# Tuning a nanobody against the UPF0235 protein DCY98_01505

The starting design is a nanobody modelled against DCY98_01505, a UPF0235 protein from an unclassified Nitrospinota bacterium. Nothing here is measured in the lab: both the structures and the effects of mutations are computed predictions.

Target sequence, possibly a single domain: MVLNLKEDKNGVVFTVKVQPRSSKNEICGIYGDAVKIKLTSPPVEGEANESLINFLSKSLNICKGQIEIIGGHKSKNKLIKMRGVKRERIEECLKQ

Starting nanobody: EVQLVESGGGLVQAGGSLRLSCVASGITLSGSLNAWYRQPPGNERDWVATIDDVRTKYADSVKGRFTVSRDNAKNTLYLQMNSLEPEDTATYYCWDVDNSIWGQGTLVTVSS

A model of the two together, with the target as the first chain:
């Protein structure tokens, strides 16, 4: 499956599938049309969302203010918008 | 069979309005993450709007002009498009993210 990632001049939009209550935070790769991410946080909306933003900020070495959850706030499937990020940056992190 | 079917596209003059519909079969839109995307001629699909049980979000290029909504009784997602511009010309697709289902698209052409 190909990642549903859209890049414009200001950043990227893509889907993340979150697996909470994992043993570690981890980018697991492409799962369907989304990036699968394991988080240690419980599945409580605020904690999972904050943990996701923190993890992405550290993984991509970008500021938290560049990351927005634009849909799926109560869902394990989340649509993420990142400002100032290129498609290649996301794809490089997935190849690890 | 599971499917999403868009309708309501057509030719409209700049400044005009259209309302797009996306009727779901075989899945329930309520409680799901839904989105509208559009594909301008010769380009990739662009995110337009997102709706879930919590809130709606819009791309900067459409804020204030487009409104996403859904009617749970009709199992239908809507996109109200006002103050249309030629740059809004595209094939518009609805997407149910949780079920990974795309519609077939409806063409919107905005003329000067």
């Amino acid at each position: 499956m190909v990642l549903n990632l859209k890049e414009d001049k200001n950043g990227v939009v893509f889907t993340v599938k979150v697996q909470p209550r994992s043993s570690k935070n981890e980018i697991c790769g492409i799962y369907g049309d989304a990036v699968k991410i394991k988080l240690t946080s419980p599945p409580v909306e605020g904690e999972a969302n904050e943990s996701l933003i923190n993890f992405l900020s550290k993984s991509l070495n970008i500021c938290k203010g560049q990351i927005e959850i634009i849909g799926g706030h109560k869902s394990k499937n989340k649509l993420i918008k990142m400002r100032g990020v290129k498609r290649e940056r996301i794809e490089e992190c997935l190849k690890q | 069979e599971v499917q999403l079917v868009e309708s309501g596209g057509g030719l409209v003059q700049a400044g005009g309005s259209l309302r797009l519909s996306c009727v779901a079969s075989g899945i329930t839109l309520s409680g799901s993450l839904n989105a509208w995307y559009r594909q301008p001629p010769g380009n990739e699909r662009d995110w337009v709007a997102t709706i879930d049980d919590v809130r709606t979000k819009y791309a900067d290029s459409v804020k204030g002009r487009f409104t996403v909504s859904r009617d749970n009784a009709k199992n239908t997602l809507y996109l109200q498009m006002n103050s249309l511009e030629p740059e809004d010309t595209a094939t518009y697709y609805c997407w149910d993210v949780d079920n990974s289902i795309w519609g077939q698209g409806t063409l919107v052409t905005v003329s000067s």

Residues are numbered sequentially along each chain, not by an antibody scheme. The nanobody sits across a set of target strands and adjoining loops. Its framework W47 covers the target's V13 and I70, and L33 in CDR1 lies against the target's G71 and G72.

In CDR2, T50 and K57 also meet target I70, and K57 forms a salt bridge with target E68. D52 hydrogen-bonds to the target backbone at G72 and H73, while V54 and R55 rest on the target's K74 and H73, respectively. In CDR3, W95 touches target N4, and D98 hydrogen-bonds to the target's S75 and N77.

## Trial 1: L33I and R55Y

With L33I in CDR1 and R55Y in CDR2, predicted binding is reduced. I33 keeps the target's G71 and G72 and adds N77, while Y55 lies against target H73 as the arginine did.

Elsewhere, binder W95 reaches target L79, but W47 loses target V13 and D98 loses its hydrogen bond to target N77. Binder D46 also comes near the like-charged target D8. These shifts may explain the setback, though neither mutation can be singled out. The starting design stays.

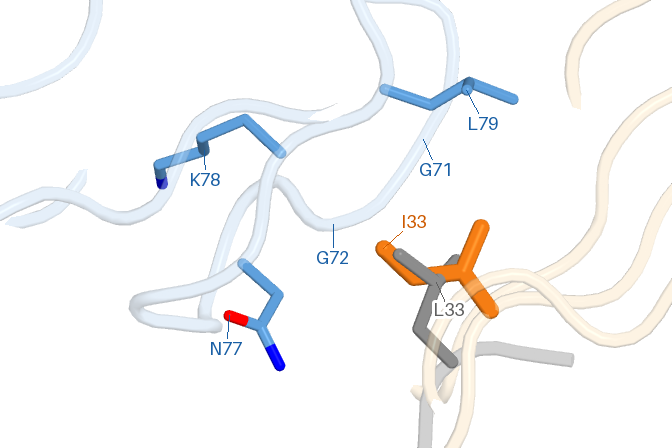
L33I near target G71, G72 and N77, with the old side chain in gray, the new one in orange and target residues in blue. Dashes in these pictures mark polar contacts in a single prediction; the text follows the consensus of the predictions, so the two can differ.

## Trial 2: T50F and S100Y

Pairing T50F in CDR2 with S100Y in CDR3 is predicted to weaken binding greatly. T50 rested against target I70, and S100 only grazed target D33. With two aromatic rings in their place, the nanobody has no reliable placement. Crowding is plausible at either site, and both mutations are dropped.

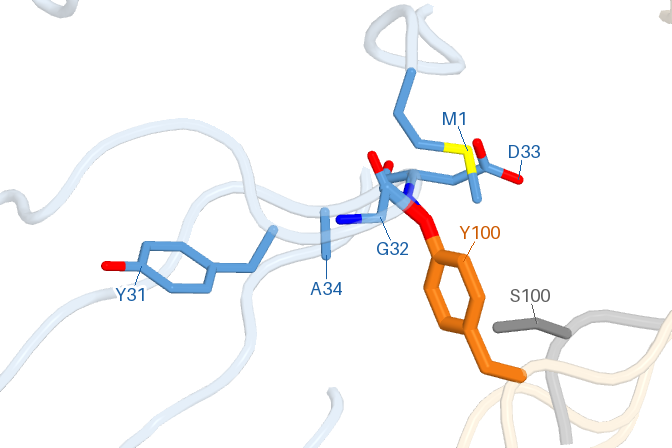
S100Y beside the target's Y31, G32 and D33.

## Trial 3: V97I

V97I, in CDR3, comes out ahead in the prediction. The valine only brushed the target's T15 and N77, whereas isoleucine settles against N77 and L79. Its extra carbon probably fills a little space over the strands while keeping the branched shape.

Binder R45 gains a backbone hydrogen bond to target N4, D60 reaches target N10, and T50 shifts from target I70 to L79. This becomes the best design so far.

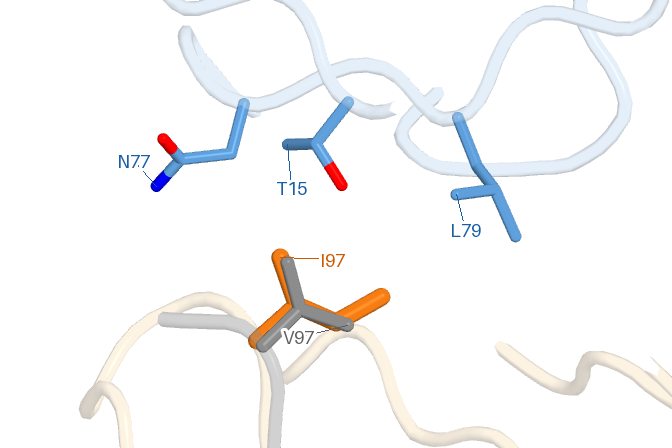
V97I with the target's T15, N77 and L79.

## Trial 4: V54E

After V54E in CDR2, predicted binding is essentially unchanged. The valine lay against the target's H73 and K74, but the glutamate finds no lasting partner, even in that lysine. Meanwhile, binder D52 touches target G71 and binder R55 forms a salt bridge with target E45. Either these gains offset the loss or the valine contributes little. V54 is retained.

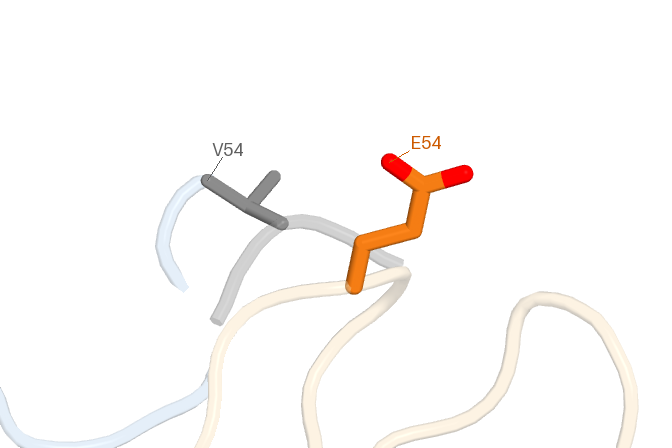
V54E, with the old binder laid onto the new pose and no target residue close enough to be drawn.

## Trial 5: L33F

L33F makes a far poorer predicted binder. The leucine lay on the target's G71 and G72, and with phenylalanine the complex no longer takes a dependable shape. Glycines have no side chains, so the binder meets bare backbone here. That surface may suit leucine's shape and have little room for a rigid ring. L33 stays.

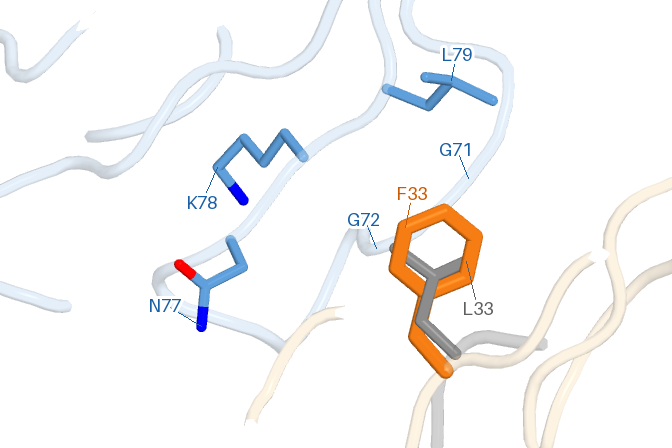
L33F next to the target's G71, G72 and N77.

## Trial 6: L33M and V54L

L33M together with V54L falls far behind in the prediction. Both side chains remain hydrophobic, yet the pose becomes too uncertain to say whether they still meet the target's G71 and G72, or H73 and K74. Since position 54 tolerated glutamate, I suspect the methionine, but the pair cannot be separated. Neither is kept.

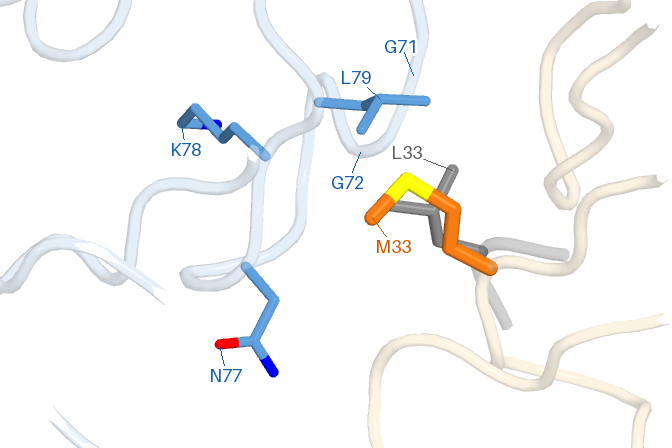
L33M facing the target's G71, G72 and N77.

## Trial 7: D98Y

With D98Y in CDR3, predicted binding is sharply reduced. The aspartate hydrogen-bonded to the target's S75 and N77, and the tyrosine variant cannot be placed with confidence. A compact carboxylate can accept hydrogen bonds from neighbouring donors, an arrangement that a long ring with one hydroxyl probably cannot reproduce. D98 remains.

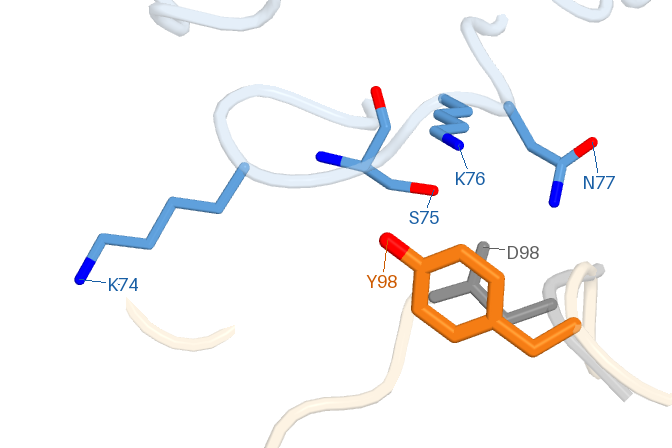
D98Y near target S75 and N77, with the variant laid onto the earlier design's pose.

## Trial 8: V54Y and D98T

The combination of V54Y and D98T is a much poorer predicted binder. No trustworthy pose remains to show what replaces the valine's contacts with target H73 and K74, or the aspartate's bonds to target S75 and N77. Threonine is polar but shorter and uncharged, so it may fail to bridge those partners. The tyrosine could also contribute, and both are discarded.

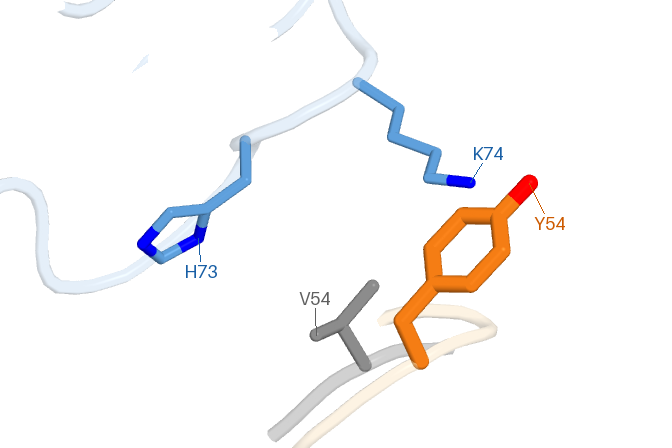
V54Y alongside the target's H73 and K74.

## Trial 9: T50Y

T50Y is predicted to weaken binding. The tyrosine keeps threonine's contact with target L79, reaches G71 and hydrogen-bonds to the backbone of G72. Binder L33 also gains target N77, and W102 gains target D33.

However, binder L33 loses target G71, D52 loses its bond to target G72, and V54 loses target K74. The ring seems to win its contacts by displacing its neighbours, so more contact at one position need not improve the interface. It is not carried forward.

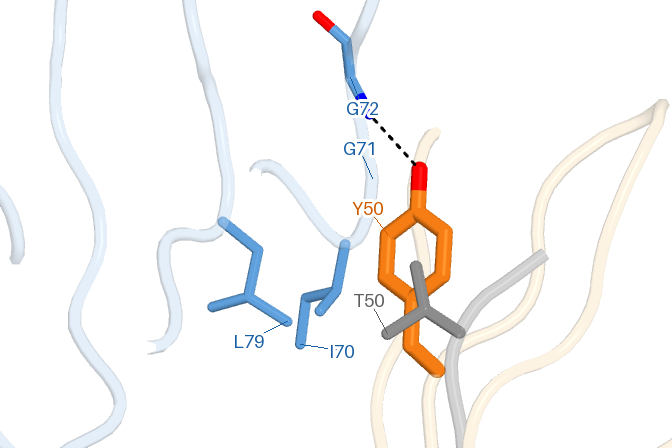
T50Y among the target's I70, G71, G72 and L79.

## Trial 10: K57N

K57N, in CDR2, leaves predicted binding about where it was. Asparagine gives up the salt bridge with target E68, but stays against target I70 and hydrogen-bonds to its backbone. Binder I97 loses target L79. One polar interaction apparently substitutes for another, so the positive charge looks dispensable. With no gain, K57 stays.

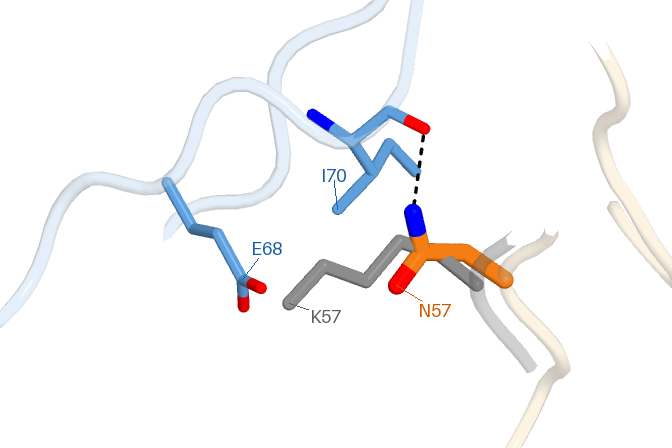
K57N with the target's E68 and I70.

## Trial 11: D52Q

D52Q, in CDR2, comes out far behind in the prediction. The aspartate hydrogen-bonded to the target backbone at G72 and H73, and with glutamine no convincing complex emerges. Backbone partners impose a fairly strict geometry, so the added length, the lost charge or both probably spoil the fit. D52 is retained.

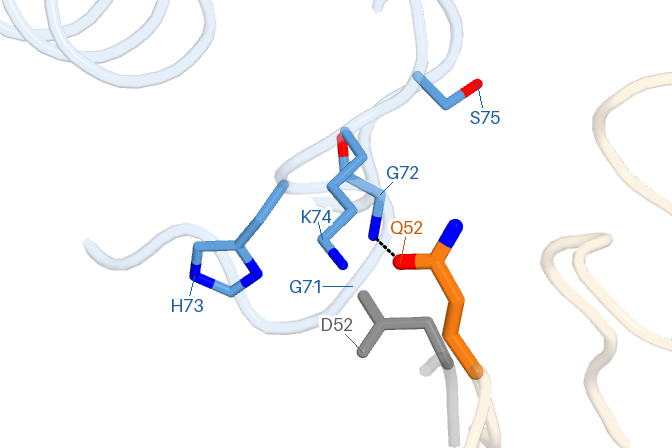
D52Q at the target loop containing G72, H73 and K74.

## Trial 12: W95H

With W95H in CDR3, predicted binding is reduced. In the best design so far, the tryptophan lies against target D33, which the histidine hardly reaches. The smaller ring probably covers too little surface, and it forms no compensating bond with that aspartate. W95 stays.

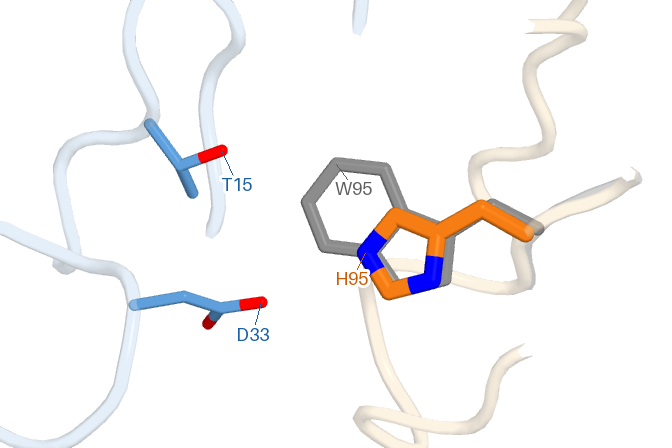
W95H near the target's T15 and D33.

## Trial 13: V54L and D98Y

V54L combined with D98Y is predicted to weaken binding severely. The pose is again unreliable, leaving no clear substitute for the contacts with target H73 and K74 or the bonds to target S75 and N77. D98Y did this alone, so we learn little about L54 except that it offers no rescue. Both are dropped.

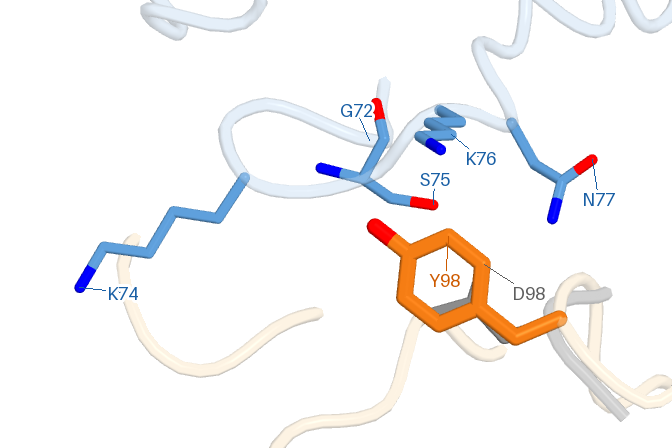
D98Y by target K74, S75 and N77, with the variant laid onto the earlier design's pose.

## Trial 14: N34L and R55G

With N34L in CDR1 and R55G in CDR2, predicted binding is improved. Position 34 has no consistent target contact before or after. R55 by now only skimmed target H73, and glycine gives up even that, while binder D60 loses target N10.

The contacts do not explain the gain. Leucine might support the binder's fold, or glycine might ease the CDR2 turn, but neither is tested alone. Both join V97I in the best design so far.

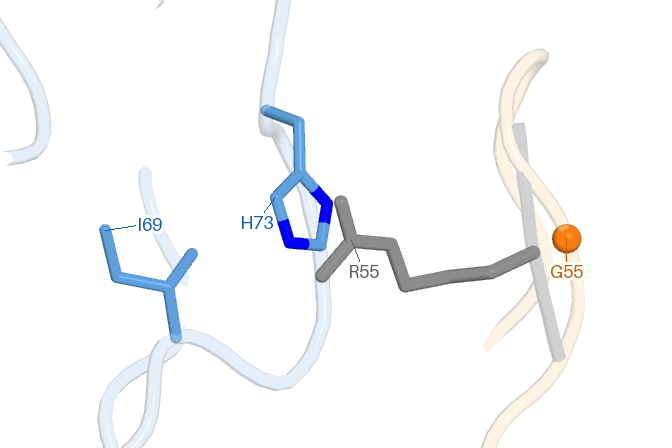
R55G near the target's I69 and H73.

## Trial 15: T50V

T50V is predicted to strengthen binding. In the preceding design the threonine rests on target I70, while valine touches both I70 and L79. Binder V54 loses target K74 and I97 loses target L79, apparently an affordable price.

Swapping a hydroxyl for a methyl barely changes the size, and probably suits this hydrophobic patch without the displacement seen with tyrosine. T50V is carried forward.

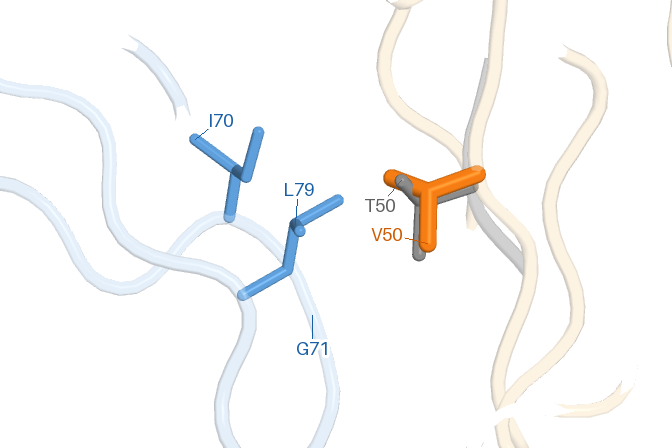
T50V against the target's I70, G71 and L79.

## Trial 16: L33H and D98L

L33H with D98L yields a far poorer predicted binder, with no settled position on the target. Histidine puts a polar ring where leucine met target G71, G72 and N77. The new L98 has a side chain that cannot hydrogen-bond to target S75 or N77. Either change could be enough, and neither is kept.

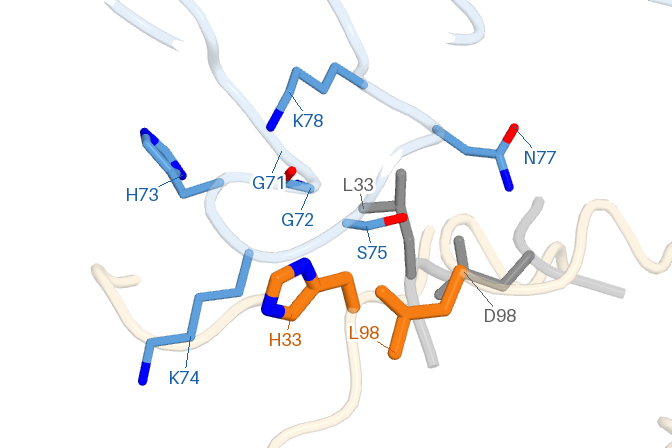
L33H and D98L with the target's G71, G72, S75 and N77.

## Trial 17: K57L

After K57L, predicted binding is greatly reduced. The lysine paired with target E68 and lay along I70, and with leucine the docking becomes uncertain. Asparagine also lost the salt bridge but supplied a backbone hydrogen bond, which leucine's side chain cannot. This suggests that the position needs a polar link to the target strand. K57 stays.

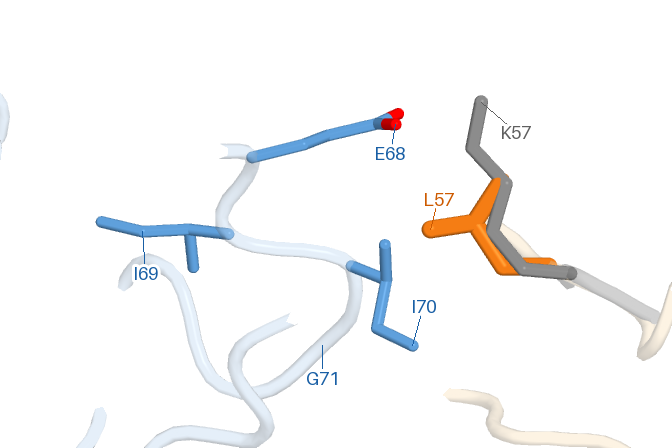
K57L beside the target's E68, I69 and I70.

## The final design

The best design overall is that of trial 15, carrying N34L, T50V, R55G and V97I. It is a far better predicted binder than the start, with a confidently modelled interface.

Final nanobody: EVQLVESGGGLVQAGGSLRLSCVASGITLSGSLLAWYRQPPGNERDWVAVIDDVGTKYADSVKGRFTVSRDNAKNTLYLQMNSLEPEDTATYYCWDIDNSIWGQGTLVTVSS

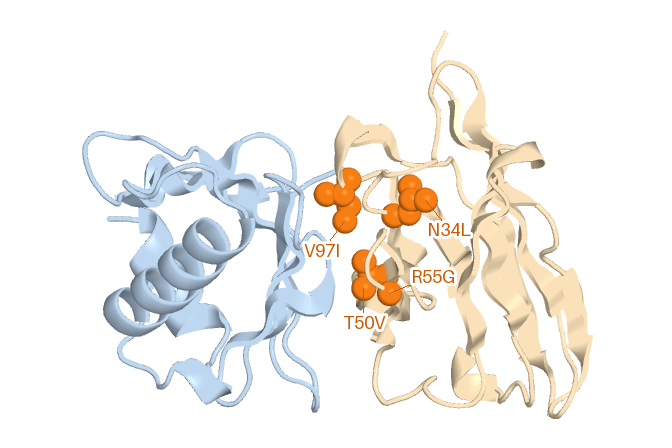
The whole final complex, with the target in pale blue, the binder in pale orange and side chains that differ from the start as orange spheres.

## What this target wants from a binder

The predictions favor modest hydrophobic side chains over the target's strands. Binder V50 joins W47 on target I70 and L79, I97 meets target N77, and L33 covers target G71 and G72. Every variant replacing L33 fares worse, although only phenylalanine is tested alone.

Around this patch, they favor well-placed polar groups: binder D52 for target G72 and H73, and D98 for target S75 and N77. Position 57 accepts lysine, which pairs with target E68, or asparagine, which bonds to the target's I70 backbone. W95 is preferred to histidine against target D33.

The framework also contributes in the final model, though it is never mutated. Binder E44 and D46 form salt bridges with target R87 and K6, respectively, while R45 and W102 hydrogen-bond to target N4 and D33. Binder position 54 tolerates glutamate, and L34 and G55 are favored as a pair without touching the target.

The predictions argue against aromatic rings at binder positions 33 and 50, leucine at 57, histidine at 95, and replacing the aspartates at 52 or 98.